# Minibinder interface with a methylated-DNA–protein-cysteine methyltransferase

The target was a methylated-DNA–protein-cysteine methyltransferase from Pseudomonadota, a member of a family that repairs alkylated DNA.

Target sequence: MKHDTDIRWTAFDGPLGRMIVAATSQGLAGVWFDNQRHLPDMSGWREDAADPLLQRAVHELTEYFDGRRTAFDLPLDLQAGTAFQQSVWRALLAIPRGETISYRTLSERIGRPAAVRAVGSAVGRNPISVVVPCHRVLGADHSLTGYAGGLERKAALLRLENAHPQSSRTACRSANPLQGGTASGRA

Starting minibinder, 92 residues: MVDYSEEIKEKLEEIKGLLKTDVEEALEAALDLADDFQGRNRELYYKLKAAYEKLIEDFFSEESEEWKKLSPEEKYEKYKKAVDKVAEEVLQ

The predicted pose of the binder on its target:
């Protein structure tokens, strides 16, 4: 676990509410929804809307919410997490857009099959919402179960990504994202 | 000057009590304890996070051949000793 003392941040308004982004010298260290669970203590952080990495993060997140970006190209800094937490968060990065896995599967992928609840606790403390895709992990019964930003936001992210079982059907090919929240034209 | 030693001791005893019934609940309580200090005391926050990490490693070593040989009572005693050890490290 490592500590960076020069943390820069800015905020922007997205379709799921106000969001905060933060960076260290090593990369993007945080993305949070306003008023989510597990918000960090931001005392001592330096607001800097002109920071190039923060501007890139805002830009890429905006493209993602507009349906114009499917993968992020941002350097990430996960060093504030424990080794266990970092192993969980790195495994989240391997879950493709449009797919979901169970907490049990995630626990198995990190070599800790007995630690399912501890994995769930680490998932809920993901510091980089959206970019590290903790919203792609579901309960064994396909329930949403939990999300630090709230279940409505989790459902919205999954719908944007066509990650529901209905989106895995082959009813559509090459179609663009639908406006107005109706039938999927992709997956 | 705020001294958190008694609060932390009390929470760690509660965590040890959970070991008899639910090891993962004890771990969640340890993580919650650490996170509670993030805005209250930065040094203790990092010490408690390191303690949590050590408990994870100690509690979920079940794939080792040494772990597989332990009785349930021996596992409980190892869990308890692990908590006592991290308590000493945090509270020294």
């Amino acid at each position: 676990m490592k500590h960076d003392t020069d943390i820069r941040w800015t905020a922007f308004d997205g379709p799921l509410g106000r969001m905060i982004v933060a960076a260290t010298s090593q990369g993007l260290a945080g993305v949070w929804f306003d008023n989510q669970r597990h918000l960090p203590d931001m005392s001592g952080w330096r607001e800097d809307a002109a920071d190039p990495l923060l501007q890139r993060a805002v830009h890429e997140l905006t493209e993602y919410f507009d349906g114009r970006r499917t993968a992020f190209d941002l350097p990430l800094d996960l060093q504030a997490g424990t080794a266990f937490q970092q192993s969980v968060w790195r495994a989240l990065l391997a879950i493709p857009r449009g797919e979901t896995i169970s907490y049990r599967t995630l626990s198995e992928r990190i070599g800790r099959p007995a630690a399912v609840r501890a994995v769930g606790s680490a998932v809920g403390r993901n510091p980089i919402s959206v970019v590290v895709p903790c919203h792609r992990v579901l309960g064994a019964d396909h329930s949403l179960t939990g999300y630090a930003g709230g279940l409505e936001r989790k459902a919205a992210l999954l719908r944007l990504e066509n990650a529901h079982p209905q989106s895995s059907r082959t009813a559509c090919r090459s179609a663009n994202p639908l406006q107005g929240g109706t039938a999927s034209g992709r997956a | 000057m705020v001294d958190y030693s008694e609060e932390i001791k009390e929470k760690l005893e509660e965590i040890k009590g959970l070991l008899k019934t639910d090891v993962e609940e004890a771990l969640e309580a340890a993580l919650d304890l650490a996170d509670d200090f993030q805005g209250r005391n930065r040094e203790l926050y990092y010490k408690l996070k390191a303690a949590y990490e050590k408990l994870i490693e100690d509690f979920f070593s079940e794939e080792s051949e040494e772990w597989k040989k332990l009785s349930p009572e021996e596992k409980y005693e190892k869990y308890k000793k692990a908590v006592d050890k991290v308590a000493e490290e945090v509270l020294q």

The site combined an arginine-rich stretch of the target, including R112, R117 and R125, with the start of a helix at T82, A83 and F84. Acidic residues on binder helix 2 faced R117 and R125, while helix 3 lay across the T82–F84 patch. All structures and binding effects described here were computed, and none was measured. Each variant was made from the running best and compared with it.

## Helices 2 and 3

The first edit was A50→P, at a helix 3 alanine with no consistent target contact. The sequence containing it was predicted to bind far more loosely, and no reliable complex emerged. Proline lacks the backbone NH that a helix needs, so it probably distorted helix 3.

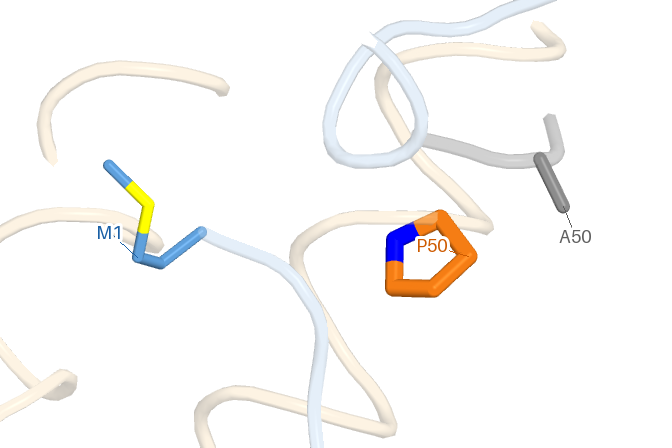
A50→P near target M1, with the old side chain gray, the new one orange and target residues blue. Dashes in these pictures mark polar contacts in a single prediction; the discussion ignores those that don't recur across predictions.

D35→Q changed a helix 2 aspartate that formed a salt bridge with target R125. Predicted engagement was greatly reduced relative to the running best. The binder's placement became uncertain, suggesting that a neutral amide could not replace the negative charge beside this arginine.

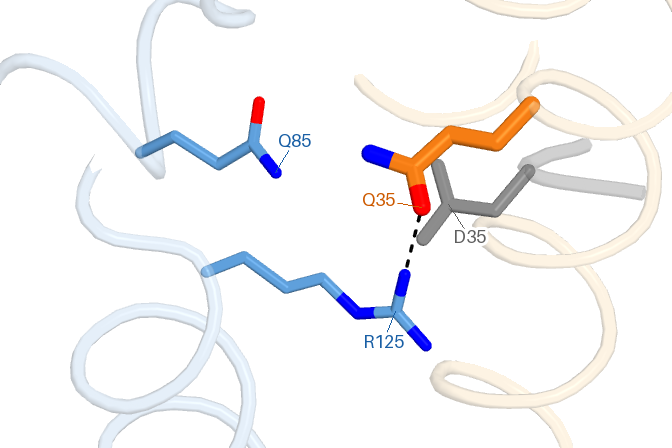
D35→Q with target Q85 and R125.

E25→D shortened a helix 2 glutamate that only grazed target R117. Modelled binding improved after this edit, and the variant became the running best. D25 formed a salt bridge with R117, and binder E28 gave up its hydrogen bond to target S121 to pair with R117 too. The shorter side chain may have held its charge closer to the arginine.

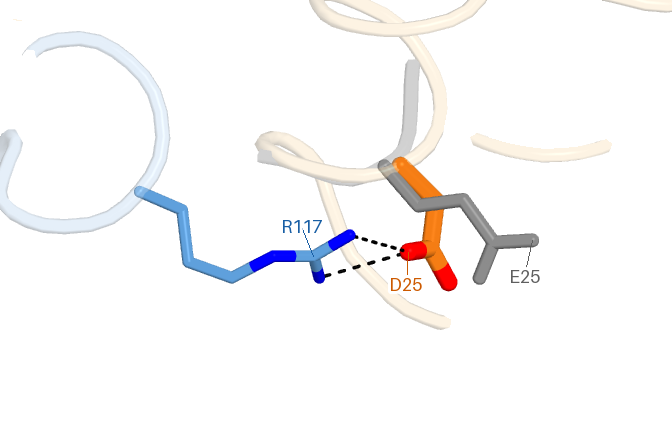
E25→D with target R117.

E28→D shortened that neighboring glutamate, now paired with target R117. Predicted affinity went down. D28 kept the salt bridge and added a hydrogen bond to target S121, so the contacts did not explain the decline.

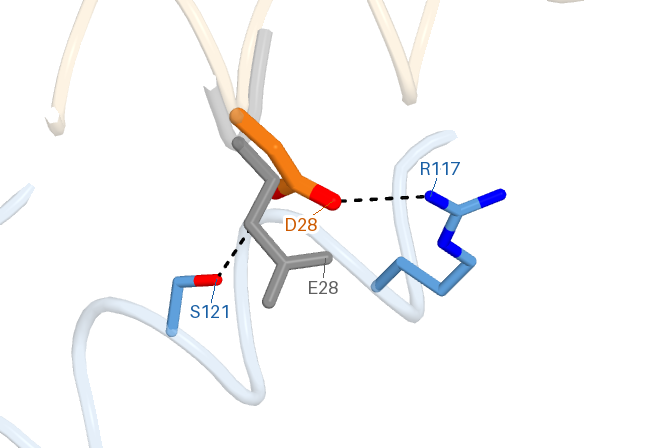
E28→D with target R117 and S121.

## Helix 2 and the target's N-terminus

The next variant combined E28→D, at the R117 salt bridge, with Y46→D, at a helix 3 tyrosine resting against target M1 and H3. This sequence was expected to bind more loosely. D28 turned to target S121 and R125, D46 only brushed M1, and binder K49 and E53 lost their packing against target M1 and T82, respectively. Since E28→D had already scored poorly alone, the tyrosine edit could not be assumed responsible.

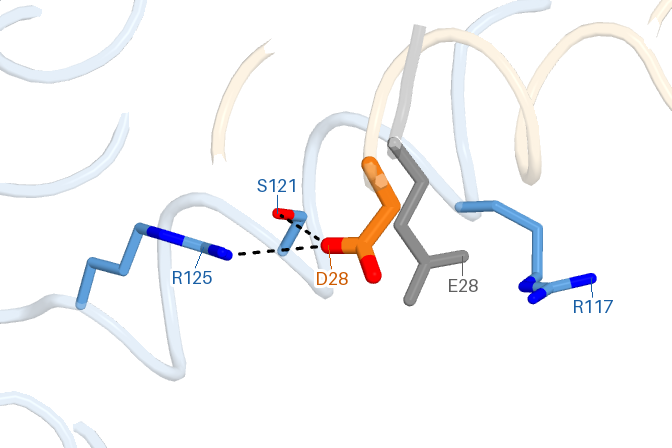
E28→D, from the variant with Y46→D, beside target R117, S121 and R125.

E28→D was then paired with Y45→W, which enlarged a helix 3 tyrosine that had no regular partner on the target. Computed engagement fell below that of the running best. D28 again left target R117 for S121 and R125, W45 found no lasting contact, and binder Y46 and K49 came away from target M1. The larger ring apparently offered too little here to offset E28→D.

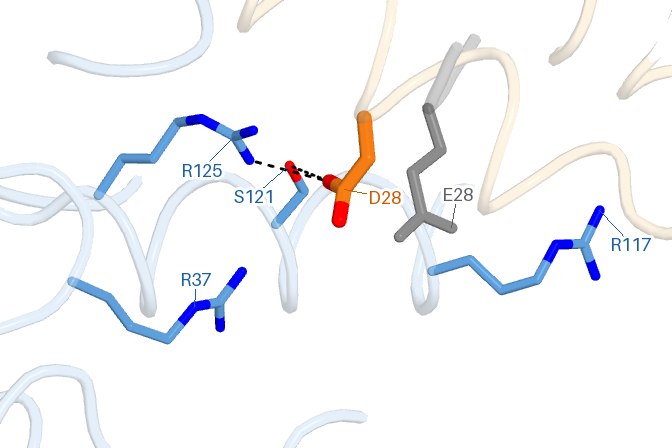
E28→D, from the variant with Y45→W, beside target R37, R117, S121 and R125.

## The T82–F84 patch and its surroundings

E24→K and E53→K reversed two charges. On helix 2, E24 had lain against target R117 and hydrogen-bonded to the backbone of R117 and A118. On helix 3, E53 had lain along target T82–F84, hydrogen-bonding to T82 and the F84 backbone. Predicted binding after these edits was far weaker, with no dependable pose. Both glutamates sat at the start of a target helix, where exposed NH groups generally suit a carboxylate. Either lysine could therefore have been at fault.

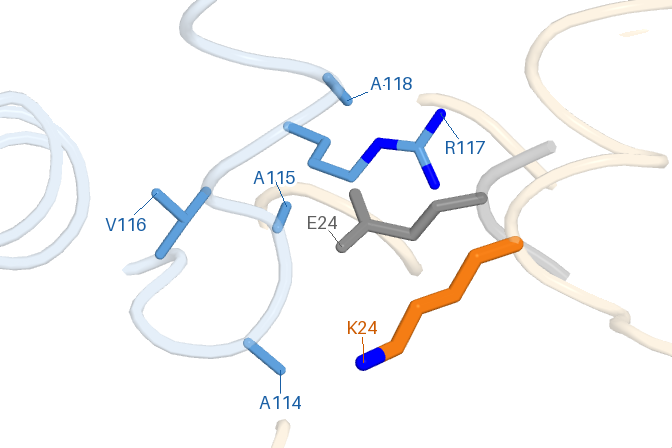
E24→K with target A114–A118, the variant laid onto the earlier design's pose.

E53→D alone shortened the acid at the T82–F84 patch. Predicted affinity dropped. D53 hydrogen-bonded to target T82 and the backbone of A83 and F84, but packed only against T82. Binder E28 moved from target R117 to S121, and binder Y46 and K49 lost target M1. The shorter reach may have shifted the binder without supplying enough packing in return.

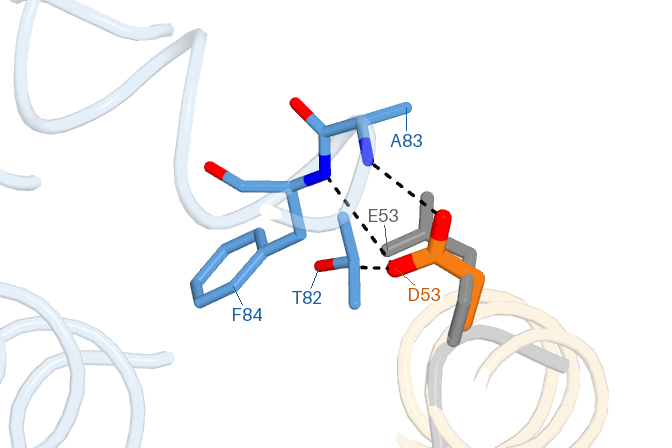
E53→D with target T82, A83 and F84.

E28→Q and E53→F removed the charges facing target R117 and the T82–F84 patch. The sequence containing both was predicted to bind much more loosely and could not be placed reliably. Glutamine cannot form a salt bridge and phenylalanine cannot replace a carboxylate's hydrogen bonds, although this variant did not separate the two effects.

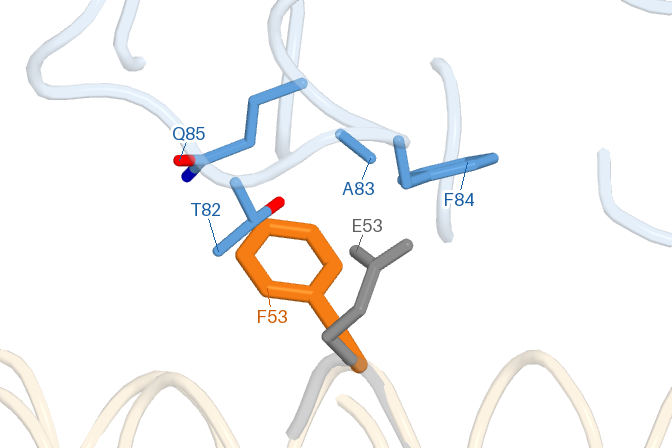
E53→F with target T82–Q85, the variant laid onto the earlier design's pose.

D25→G removed a side chain paired with target R117, while F60→D replaced a loop phenylalanine nestled against target A114 and A115. Together they sharply reduced modelled engagement, and no convincing complex formed. Glycine might have loosened helix 2 as well as losing the charge, and aspartate was a poor chemical match for the alanines.

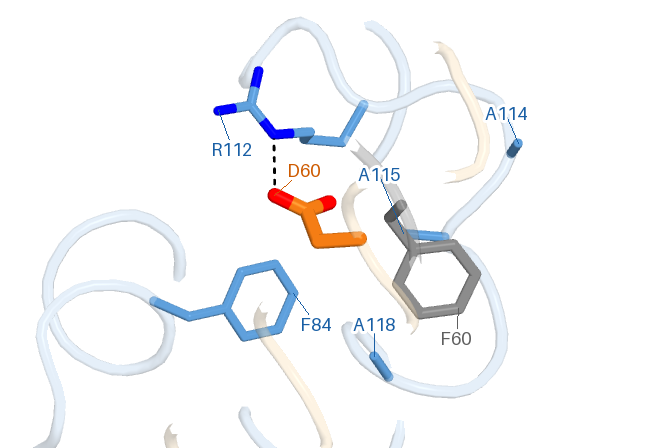
F60→D with target F84, R112, A114, A115 and A118.

E53→L replaced the glutamate at target T82–F84 with a nonpolar side chain. Binding after this edit was predicted to be much weaker, and the pose was unresolved. Leucine could pack but not hydrogen-bond, which suggested that this position depended on its polar contacts.

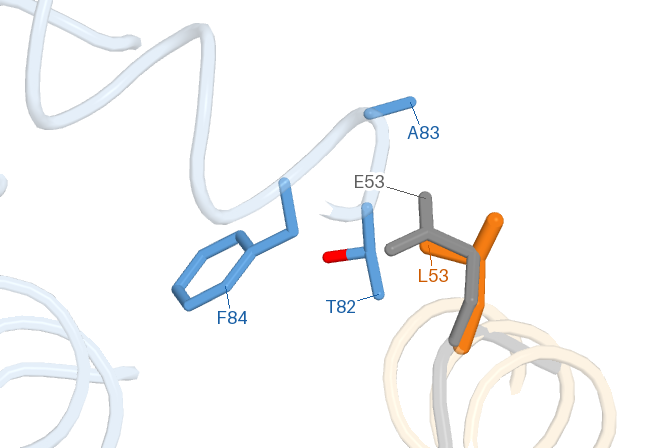
E53→L with target T82, A83 and F84, the variant laid onto the earlier design's pose.

## The N-terminal contact and R125

Y46→D was tried alone, replacing the ring that lay against target M1 and H3. Predicted affinity fell steeply. D46 scarcely reached M1. Lost aromatic packing may have mattered, but it did not explain why the same edit had fared less badly alongside E28→D.

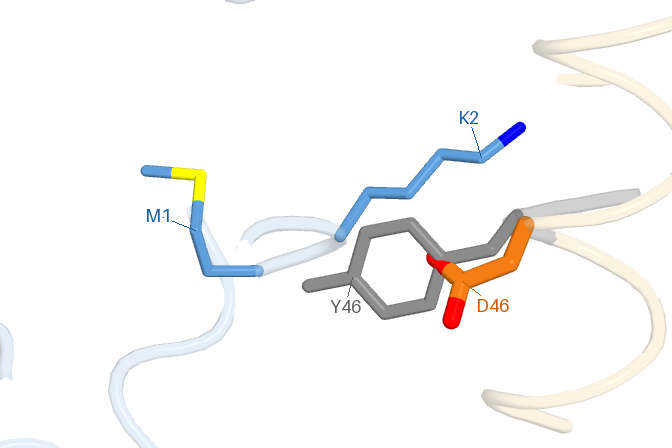
Y46→D with target M1 and K2, the old binder laid onto the new pose.

D32→E lengthened a helix 2 acid paired with target R125, and E57→D shortened a helix 3 acid with no stable contact in the running best. This sequence was expected to bind far more loosely. E32 only skimmed R125, although D57 formed a salt bridge with target R112. Binder E28 switched from target R117 to S121, and binder Y46 and K49 lost target M1. A poorer fit at R125 was a plausible cause, but neither edit was isolated.

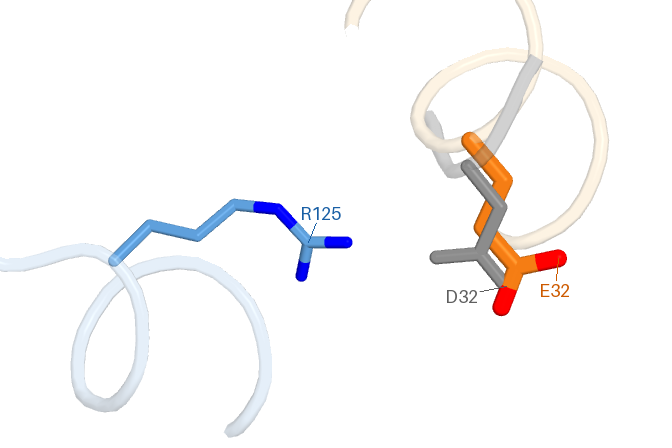
D32→E with target R125.

D32→G removed the same R125 partner outright. Predicted engagement was far below that of the running best, with no trustworthy placement. The lost salt bridge, glycine's weak helix preference, or both could account for this.

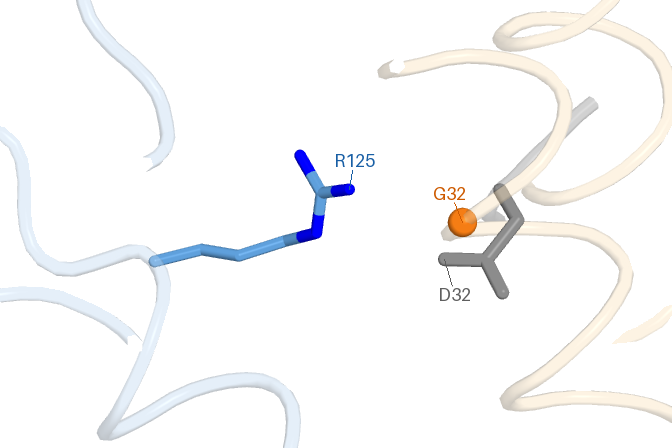
D32→G with target R125.

## Helix 3 at H3, A80 and T82

Y45→W, at the tyrosine without a regular contact, was combined with E53→D, at the acid bound to target T82–F84. Modelled binding improved, and both edits joined E25→D in the running best.

W45 now packed against target H3 and A80. D53 packed against target T82 and A83 and hydrogen-bonded to T82 and the backbone of A83 and F84. Binder E28 left target R117 for S121 and R125, and binder L31 reached target Q85. Binder E24 lost its hydrogen bond to the R117 backbone, and Y46 left target M1. Because E53→D alone had been unfavorable, the tryptophan made the difference in this setting, perhaps by supporting a shifted pose. Whether it would help alone was not tested.

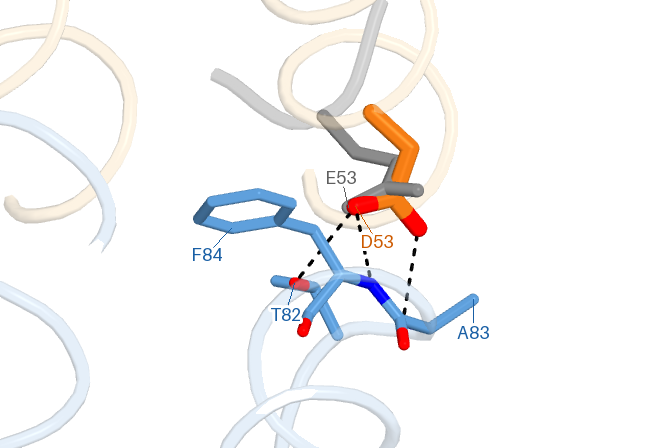
E53→D, from the variant with Y45→W, beside target T82, A83 and F84.

## Helix 2 at S121 and R125

E28→D shortened the glutamate now touching target S121 and R125, while D58→E lengthened a helix 3 acid with no persistent target contact. Predicted affinity went down. D28 kept S121 but lost the R125 salt bridge, and E58 gained no partner. The contacts pointed toward position 28 without excluding an effect from 58.

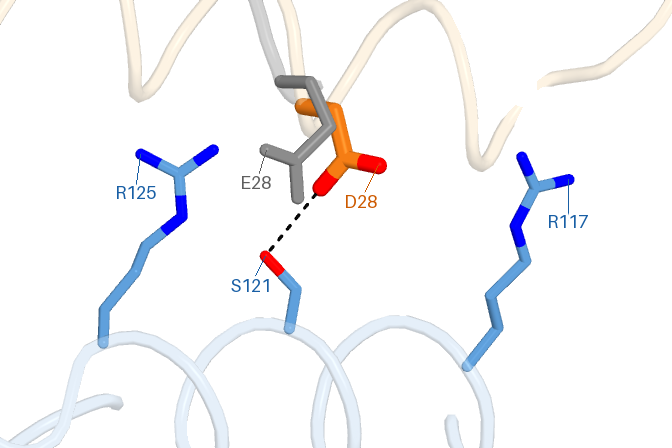
E28→D, from the variant with D58→E, beside target R117, S121 and R125.

E28→D and Y46→D were combined on this background, where E28 held target S121 and R125, and Y46 both packed against and hydrogen-bonded to target H3. The sequence was predicted to bind about as tightly as the running best, which was retained. D28 kept only S121, and D46 had no steady partner. These losses did not explain the level result, though W45 may have made the tyrosine less necessary.

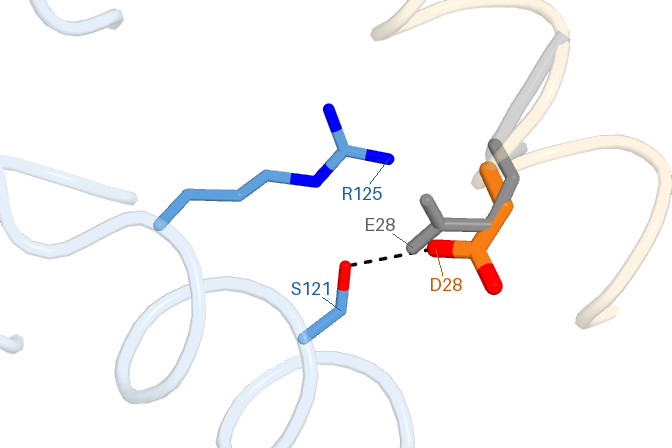
E28→D, from the variant with Y46→D, beside target S121 and R125.

E28→D was also tested alone at the S121 and R125 contact. Computed engagement was reduced relative to the running best. D28 preserved both the hydrogen bond and the salt bridge, so the contacts again gave no clear reason for preferring glutamate.

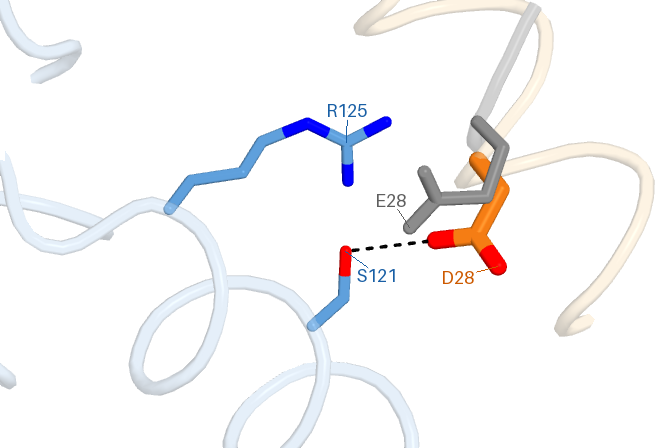
E28→D with target S121 and R125.

## What the target favored

The best design carried E25→D, Y45→W and E53→D. It was predicted to bind far better than the starting design, with a confidently modelled interface.

Final sequence: MVDYSEEIKEKLEEIKGLLKTDVEDALEAALDLADDFQGRNRELWYKLKAAYDKLIEDFFSEESEEWKKLSPEEKYEKYKKAVDKVAEEVLQ

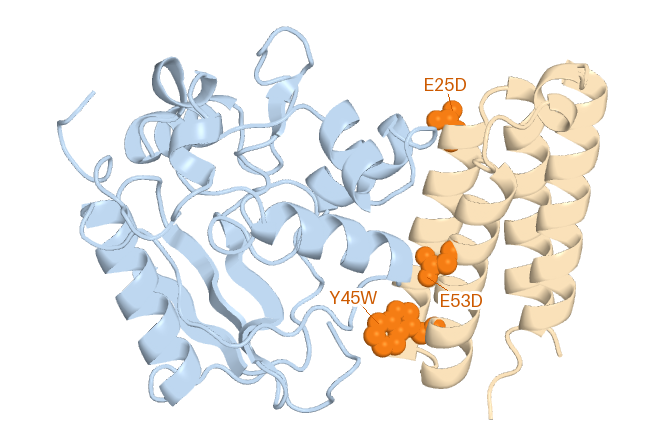
The final complex, with the target pale blue, the binder pale orange and the side chains changed from the start as orange spheres.

The predictions favored an acidic helix 2. Binder E28, D32 and D35 gathered around target R125, with E28 also reaching S121, while D22 and E24 met target R117. Length mattered as well as charge: glutamate was preferred at 28 and aspartate at 25, although D25's salt bridge did not persist in the final complex.

On helix 3, the predictions favored a carboxylate at 53 against target T82–F84, with aspartate preferred only in the presence of W45, which lay against target H3 and A80. Binder K49 met the target's Q79 backbone and T82. Further packing came from binder L31 at target Q85 and R125, Y52 and I56 at F84, and F60 at A114 and A115. The value of binder Y46 at target H3 depended on the other edits.

The predictions argued against proline at 50, loss of the acid at 32 or 35, and leucine at 53. Lysines at 24 and 53, glutamine at 28 with phenylalanine at 53, glycine at 25 with aspartate at 60, and glutamate at 32 with aspartate at 57 were also strongly disfavored, but were tested only as pairs.